# A nanobody against a bacterial GIY-YIG nuclease family protein

Target sequence: MAQRLKVSLKPKPALTMRRVALEHERLVYVICADKKLKYPNGYSQIAYIGTTKNGIARVAASAAFRSWDVLWSRGVHSADVRIVTCRPRQGFKSWMKLERALILAFREKFGEPPMCNVQGRAMKLQDEFDRFSFDRLSRIIDTLSETGAKSEREPITDTITGGDEEEA

Starting nanobody (VHH): EVQLVESGGGLVQAGGSLRLSCAASGSGYRLQYSRWYRQAPGKQRELVASIDLGGTTNYVDSVKGRFTISRDNAENTLYLQMNSLKPEDTAVYYCWDLNFNGIIRAYWGQGTQVTVSS

The predicted pose of the binder on its target:
């Protein structure tokens, strides 16, 4: 039975977890490090974007294992696995288009693909931004770029006024 | 709580052998993607050998043919058989496991000293 991890997004998601469980053969997963990683145009916790049909836990862990020396050299000790989905509008392989769209949107925003997506530099944009709004992809990427293993961080402290409601 | 506890280190003469063990404990914890690392004095910690969930192994060139990594899933224990030991193998050896149980997390053992005398 495939394990699913919730994606926590502040803006209203373009995608729902419930429909992935019922309608898609494959899911897009995002490996988010426990710290922000340096990229040419900023910082992000996103380390890898991939897809799998079954066994998200096993497949994501295997991907992390193969890239762990790179992640560890950047001070990473743990990572979350998040799931991104889309409604079936085209009736087929929408998860492959979503994976590509996220990698391409990340590359556009940060100047490089996610650190562990070695093929992303050569990836050619086709119709991904016609199928998926770049603004929505960008919001998902922004959320996931700051979402990591929260158990290694202090919750809201008395030095942070206003509080972060996601922590409550 | 998850613990990785190494044993089997010690002093051995060059050409000798040692077998390191790493016993994993913790409720529901099972070794998944495991490695041995080592750190010599004044040097950075380096990979020695790895074994993935399916049992596929990899080694750094300096230990190929001399060291064998293995995992006993029934005993939840990782091993490193070290043969034909050289003085340059002297280091603290660390057990490491990358584990997914809700989150992907790397766990480290405390280390065990291996000293190879010439």
């Amino acid at each position: 039975m495939a394990q699913r991890l919730k994606v926590s997004l502040k803006p209203k998601p373009a995608l729902t977890m419930r429909r992935v469980a019922l309608e898609h053969e494959r899911l897009v997963y995002v490996i988010c490090a426990d710290k922000k990683l340096k990229y040419p145009n900023g910082y992000s916790q996103i380390a890898y974007i991939g897809t799998t049909k079954n066994g998200i836990a096993r497949v994501a862990a295997s991907a992390a294992f193969r890239s762990w020396d790179v992640l560890w050299s950047r001070g990473v000790h743990s990572a979350d696995v998040r799931i991104v989905t889309c409604r079936p509008r085209q009736g087929f392989k929408s998860w492959m288009k979503l994976e590509r769209a996220l990698i391409l949107a990340f590359r556009e925003k940060f100047g490089e693909p996610p650190m562990c997506n070695v093929q992303g530099r050569a990836m050619k944009l086709q119709d991904e931004f016609d199928r998926f709004s770049f603004d929505r992809l960008s919001r998902i990427i922004d959320t996931l770029s700051e979402t990591g293993a929260k158990s290694e961080r202090e919750p809201i402290t008395d030095t942070i006024t206003g509080g972060d409601e996601e922590e409550a | 709580e998850v613990q990785l506890v190494e044993s089997g280190g010690g002093l051995v003469q060059a050409g000798g052998s040692l077998r390191l063990s790493c016993a994993a404990s913790g409720s529901g914890y099972r070794l998944q993607y495991s490695r041995w690392y080592r750190q010599a004095p004044g040097k950075q910690r380096e990979l020695v050998a790895s074994i993935d969930l399916g049992g596929t192994t990899n080694y750094v060139d300096s230990v190929k043919g001399r060291f064998t990594i293995s995992r006993d899933n029934a005993e939840n224990t990782l091993y490193l058989q070290m043969n034909s030991l050289k003085p340059e193998d002297t280091a603290v050896y660390y057990c490491w496991d990358l584990n997914f149980n809700g989150i992907i997390r790397a766990y480290w053992g405390q280390g065990t000293q291996v000293t190879v005398s010439s």

The site centred on a helical stretch of the target, from A57 to W72, and the neighbouring strand, S78 to V81. The nanobody's CDR1 and CDR2 met the helical face around target F65, while CDR3 covered target A64 and W68 and made backbone hydrogen bonds to target H77 and A79. Numbering is sequential along each chain and follows no antibody scheme.

The structures and the changes in binding were all predicted by computer, not measured. Each trial made one mutation in the template, the best design up to that point.

## CDR1 on the helical face

The first mutation, Y33T, replaced a tyrosine that lay against target A61, S62 and F65 and hydrogen-bonded to the R58 backbone. Modelled in complex with the target, the variant was seemingly a much weaker binder, and it was dropped. It could not be placed reliably; threonine was probably too short to cover this patch.

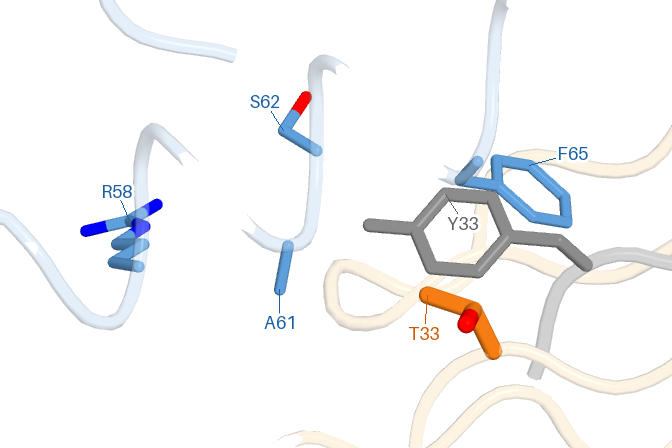
Y33T beside target R58, A61, S62 and F65, with the old side chain in gray, the new one in orange and target residues in blue. Dashes in these pictures mark polar contacts in a single prediction; a bond that most other predictions lack is treated as absent in the text.

Y33L exchanged the same tyrosine for leucine. With this mutation, affinity was predicted to rise, and the variant became the template. Leucine kept target A61 and F65 but gave up S62 and the hydrogen bond, while binder I104 gained A61. A medium-sized hydrophobic side chain apparently covered enough surface without needing room for a ring.

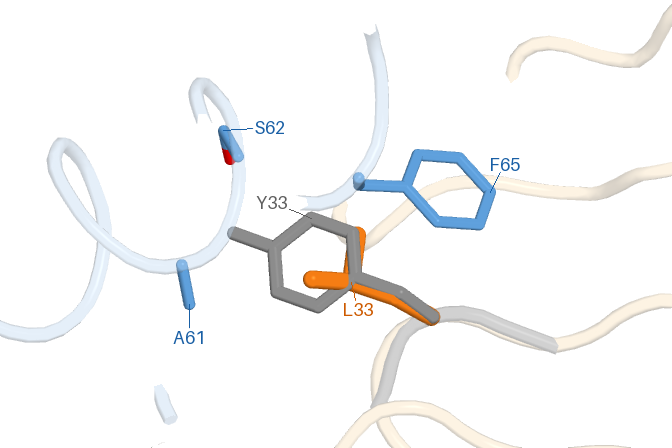
Y33L with target A61, S62 and F65, the old binder superposed on the new pose.

## CDR3 between helix and strand

F100I replaced a ring that rested on target A57. Carrying it, the binder was predicted to attach far less firmly, so F100 stayed. Isoleucine touched target A61 instead, suggesting that the shorter, branched side chain could not fill the ring's place.

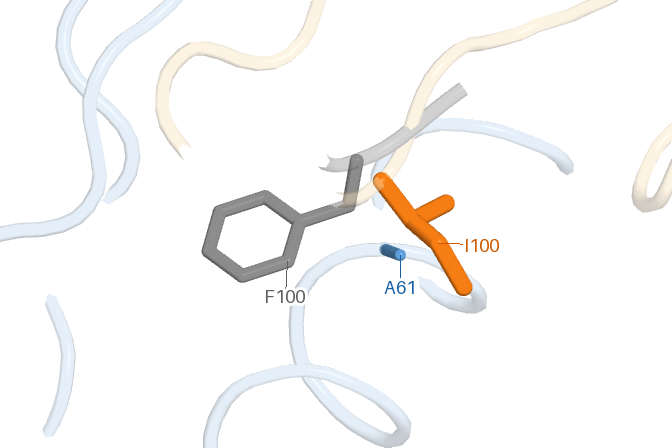
F100I with target A61, the old binder superposed on the new pose.

R105N changed an arginine that leaned on target S78. The modelled variant appeared to be a weaker binder and was set aside. Asparagine only grazed target H77 and S78, and binder I104 lost target A61, although binder F100 gained target V81. Arginine's length probably helped it lie along the strand.

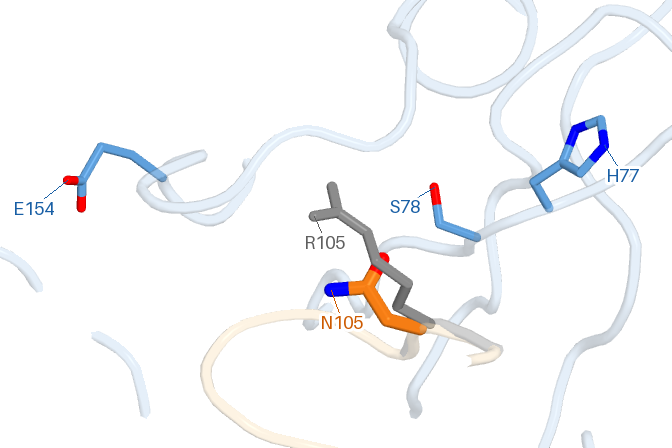
R105N with target H77, S78 and E154.

## CDR1 and CDR2 around target F65 and R58

S34N altered a serine in marginal contact with target F65. Predicted affinity rose, and N34 joined the template. Asparagine was just as peripheral, but binder F100 picked up target V81 and binder I103 picked up target S78. Any benefit was presumably indirect, through the seating of the loops.

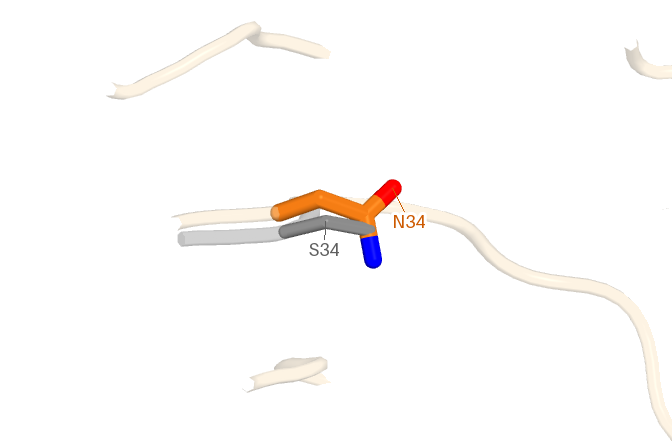
S34N, with no target residue near enough to draw.

L53F enlarged a side chain that sat against target R58. Carrying it, the binder was expected to hold on more firmly, and the mutation was kept. Phenylalanine reached both R58 and A61, though binder I103 lost target S78. The broad ring likely covered more of the helix, since arginine offers a packing surface as well as a charge.

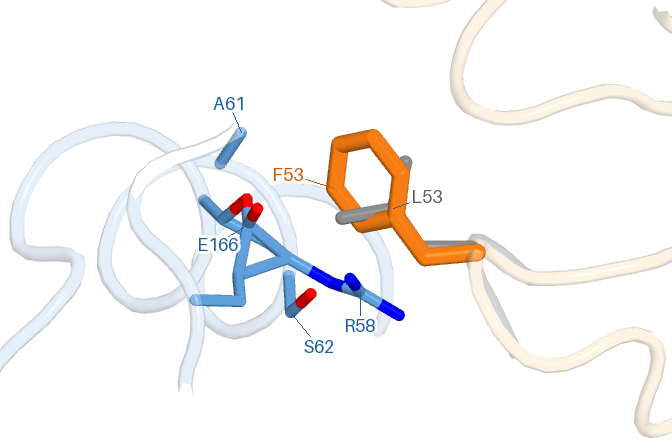
L53F with target R58, A61, S62 and E166, the old binder superposed on the new pose.

## CDR3 and CDR1 near target W68 and F65

A106P replaced an alanine that touched target W68 and shared a backbone hydrogen bond with H77. In the modelled complex it seemed about as good a binder, and the template was unchanged. Proline, which has no amide hydrogen, kept W68 but lost that bond. Binder Y37, I103 and W108 also lost target D69, A149 and W72 respectively, while binder F100 gained target A61. The contacts did not explain why these losses cost so little.

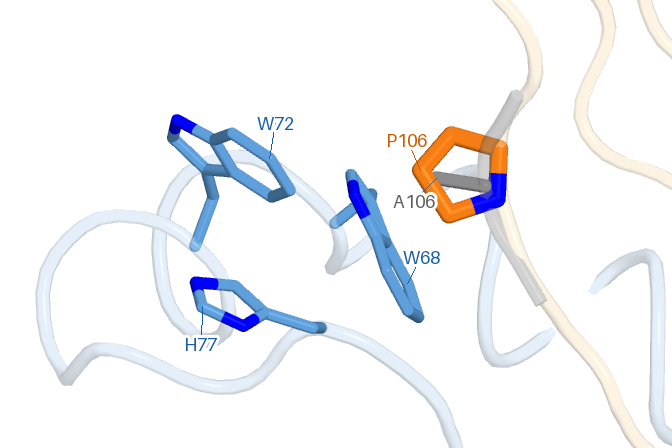
A106P with target W68, W72 and H77.

N34K put lysine in place of the asparagine that skimmed target F65. Computed affinity fell sharply, and N34 stayed. No dependable pose emerged, but a long, charged side chain may have disturbed the nanobody's own packing.

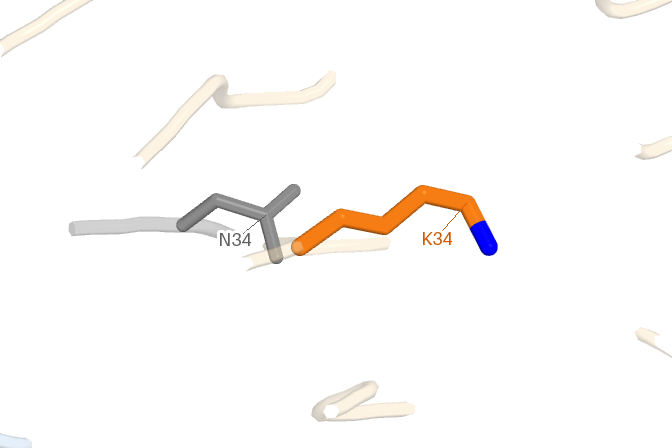
N34K, with no target residue near enough to draw.

L98P replaced a leucine nestled among target A64, F65 and W68. Carrying proline, the binder was predicted to attach much more loosely, and the mutation was discarded. Its placement was uncertain. Proline probably both removed hydrophobic bulk and constrained the CDR3 backbone.

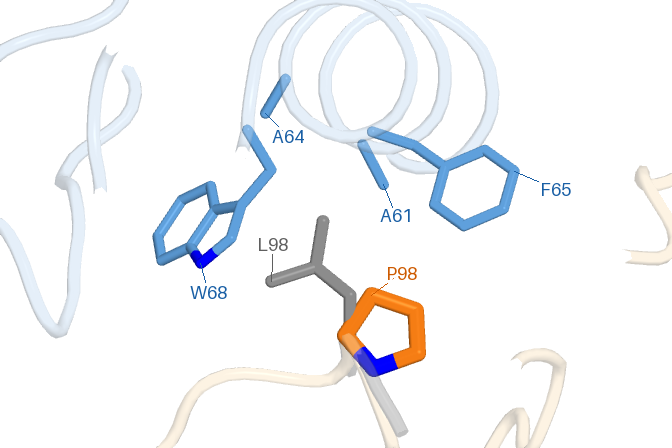
L98P with target A61, A64, F65 and W68, the variant superposed on the earlier design's pose.

## The margins of the interface

G54P changed a CDR2 glycine that only brushed target R58. The modelled variant was seemingly no different as a binder and was not adopted. Proline made no consistent target contact, so this position probably contributed little.

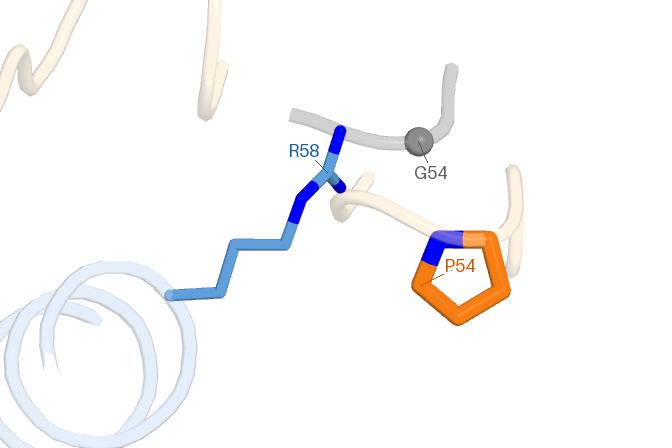
G54P with target R58.

N34R again replaced the asparagine at the fringe of target F65. With arginine there, predicted affinity dropped steeply, and the template stood. Arginine itself scarcely met F65. Binder F53 lost target A61, and binder I103 traded target A149 for S78 and A79. As with lysine, length or charge may have unsettled the surrounding loops.

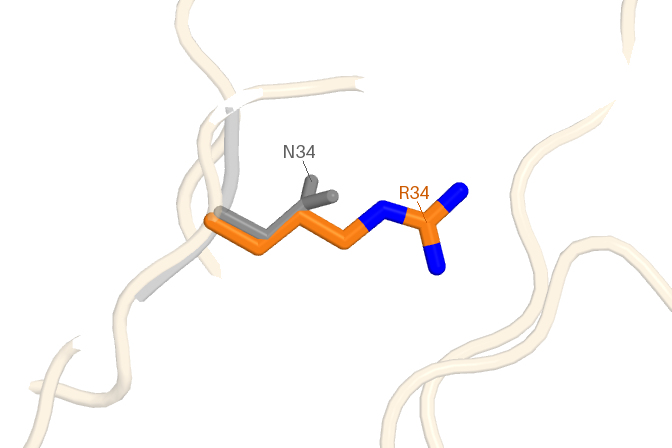
N34R, with no target residue near enough to draw.

## The hydrophobic centre

L98W put tryptophan where leucine met target A64, F65 and W68. Carrying it, the binder was expected to grip far less firmly, so leucine was retained. No trustworthy pose was found. The indole was probably too large for a space that leucine fitted.

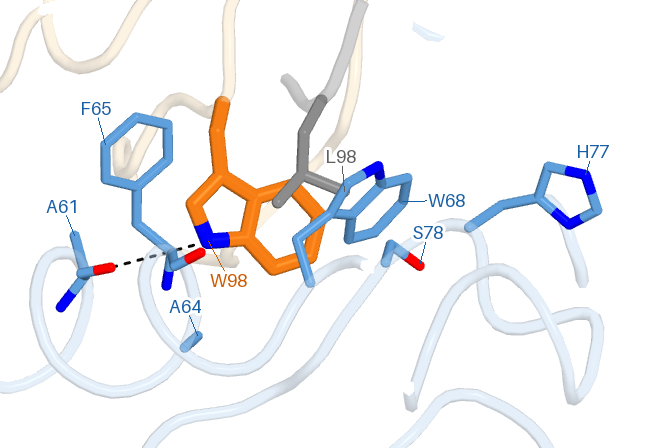
L98W with target A61, A64, F65, W68, H77 and S78.

W96Y replaced a tryptophan lying against target F65 and W68. Modelled with the target, this appeared to be a far weaker binder and was not kept. Tyrosine still touched W68 and added a hydrogen bond to it, and binder I104 also reached W68, but position 96 lost F65. The new contacts apparently could not replace a ring system spanning both aromatics.

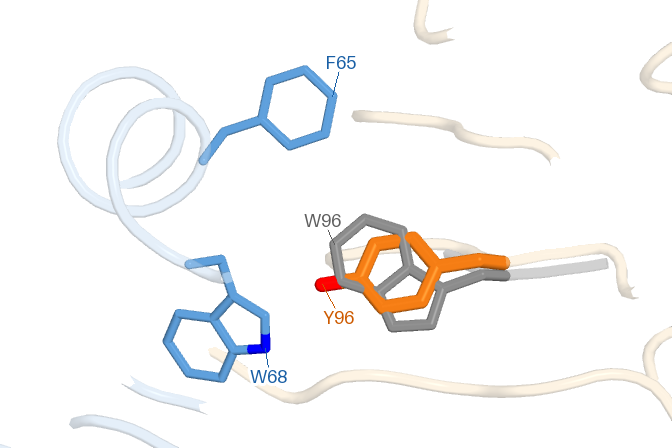
W96Y with target F65 and W68.

L33Y returned tyrosine to where leucine covered target A61 and F65. Affinity was predicted to fall a long way, and L33 remained. Tyrosine touched target A61, S62 and F65, with hydrogen bonds to S62 and the backbones of R58 and S62. The pose shifted, however: binder F53 lost target A61, while binder F100 gained it and binder I104 gained target W68. Tyrosine may have crowded the ring now at position 53, outweighing its hydrogen bonds.

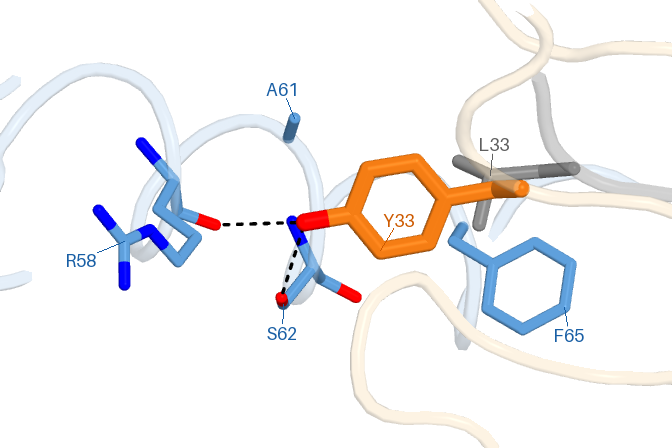
L33Y with target R58, A61, S62 and F65.

## CDR2 along the helix

I51L changed a residue in only glancing contact with target F65. Carrying it, the binder was predicted to attach about as firmly, and the template kept I51. Leucine was equally remote, which may be why it was tolerated, although binder F100 lost target M17 and binder I103 lost target A149.

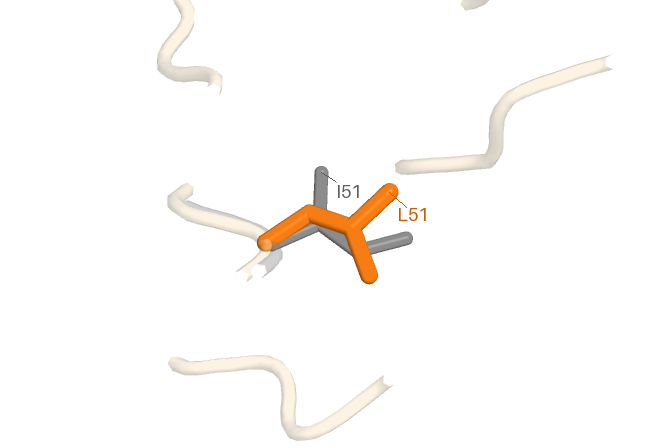
I51L, the old binder superposed on the new pose, with no target residue near enough to draw.

F53I replaced the ring that spanned target R58 and A61. The modelled variant was seemingly a much weaker binder and was rejected. Isoleucine touched only R58, as leucine had, and binder F100 lost target M17. Neither aliphatic side chain seemed to have phenylalanine's reach.

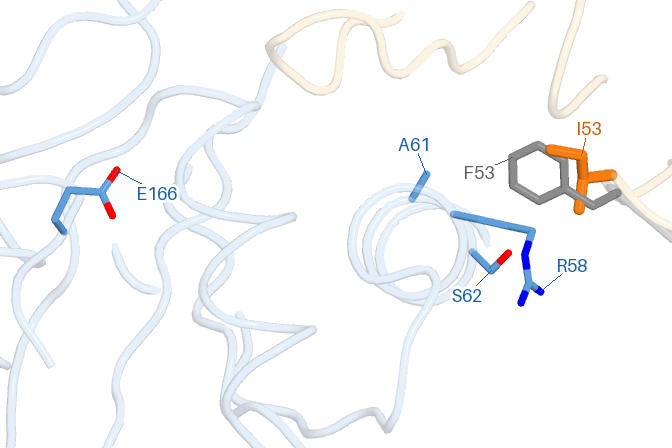
F53I with target R58, A61, S62 and E166.

## The whole interface

The best design combined Y33L+S34N+L53F. Its interface was modelled with confidence, and it was predicted to bind far better than the starting nanobody.

Final sequence: EVQLVESGGGLVQAGGSLRLSCAASGSGYRLQLNRWYRQAPGKQRELVASIDFGGTTNYVDSVKGRFTISRDNAENTLYLQMNSLKPEDTAVYYCWDLNFNGIIRAYWGQGTQVTVSS

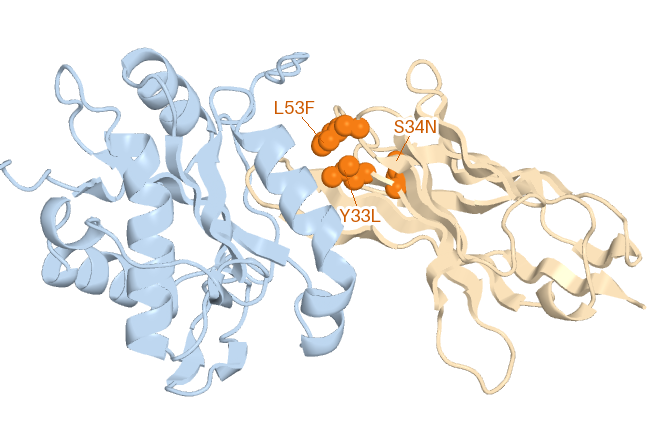
The final complex, with the target in pale blue, the binder in pale orange and the side chains that differ from the start as orange spheres.

The predictions favored closely fitted hydrophobic cover over target A57, R58, A61, A64, F65 and W68. On the binder, that meant leucine at 33 and 98, phenylalanine at 53 and 100, and tryptophan at 96. Asparagine did best at 34, apparently indirectly. Arginine was preferred at 105, where in the final model it lay on target S78 and hydrogen-bonded to the backbone of K150, S151 and E152.

Other final contacts were never tested by mutation. These included binder R35 and D52 against target F65, the polar links from binder R35 and Y37 to target D69, and the packing and backbone pairing of binder I104 with the target strand.

Binder positions 51, 54 and 106 each tolerated the one substitution tried, without gain. The predictions disfavored long, positively charged residues at 34, threonine or tyrosine at 33, isoleucine at 53 or 100, proline or tryptophan at 98, and tyrosine at 96. At both 33 and 96, they favored a well-fitted nonpolar surface over extra hydrogen bonds.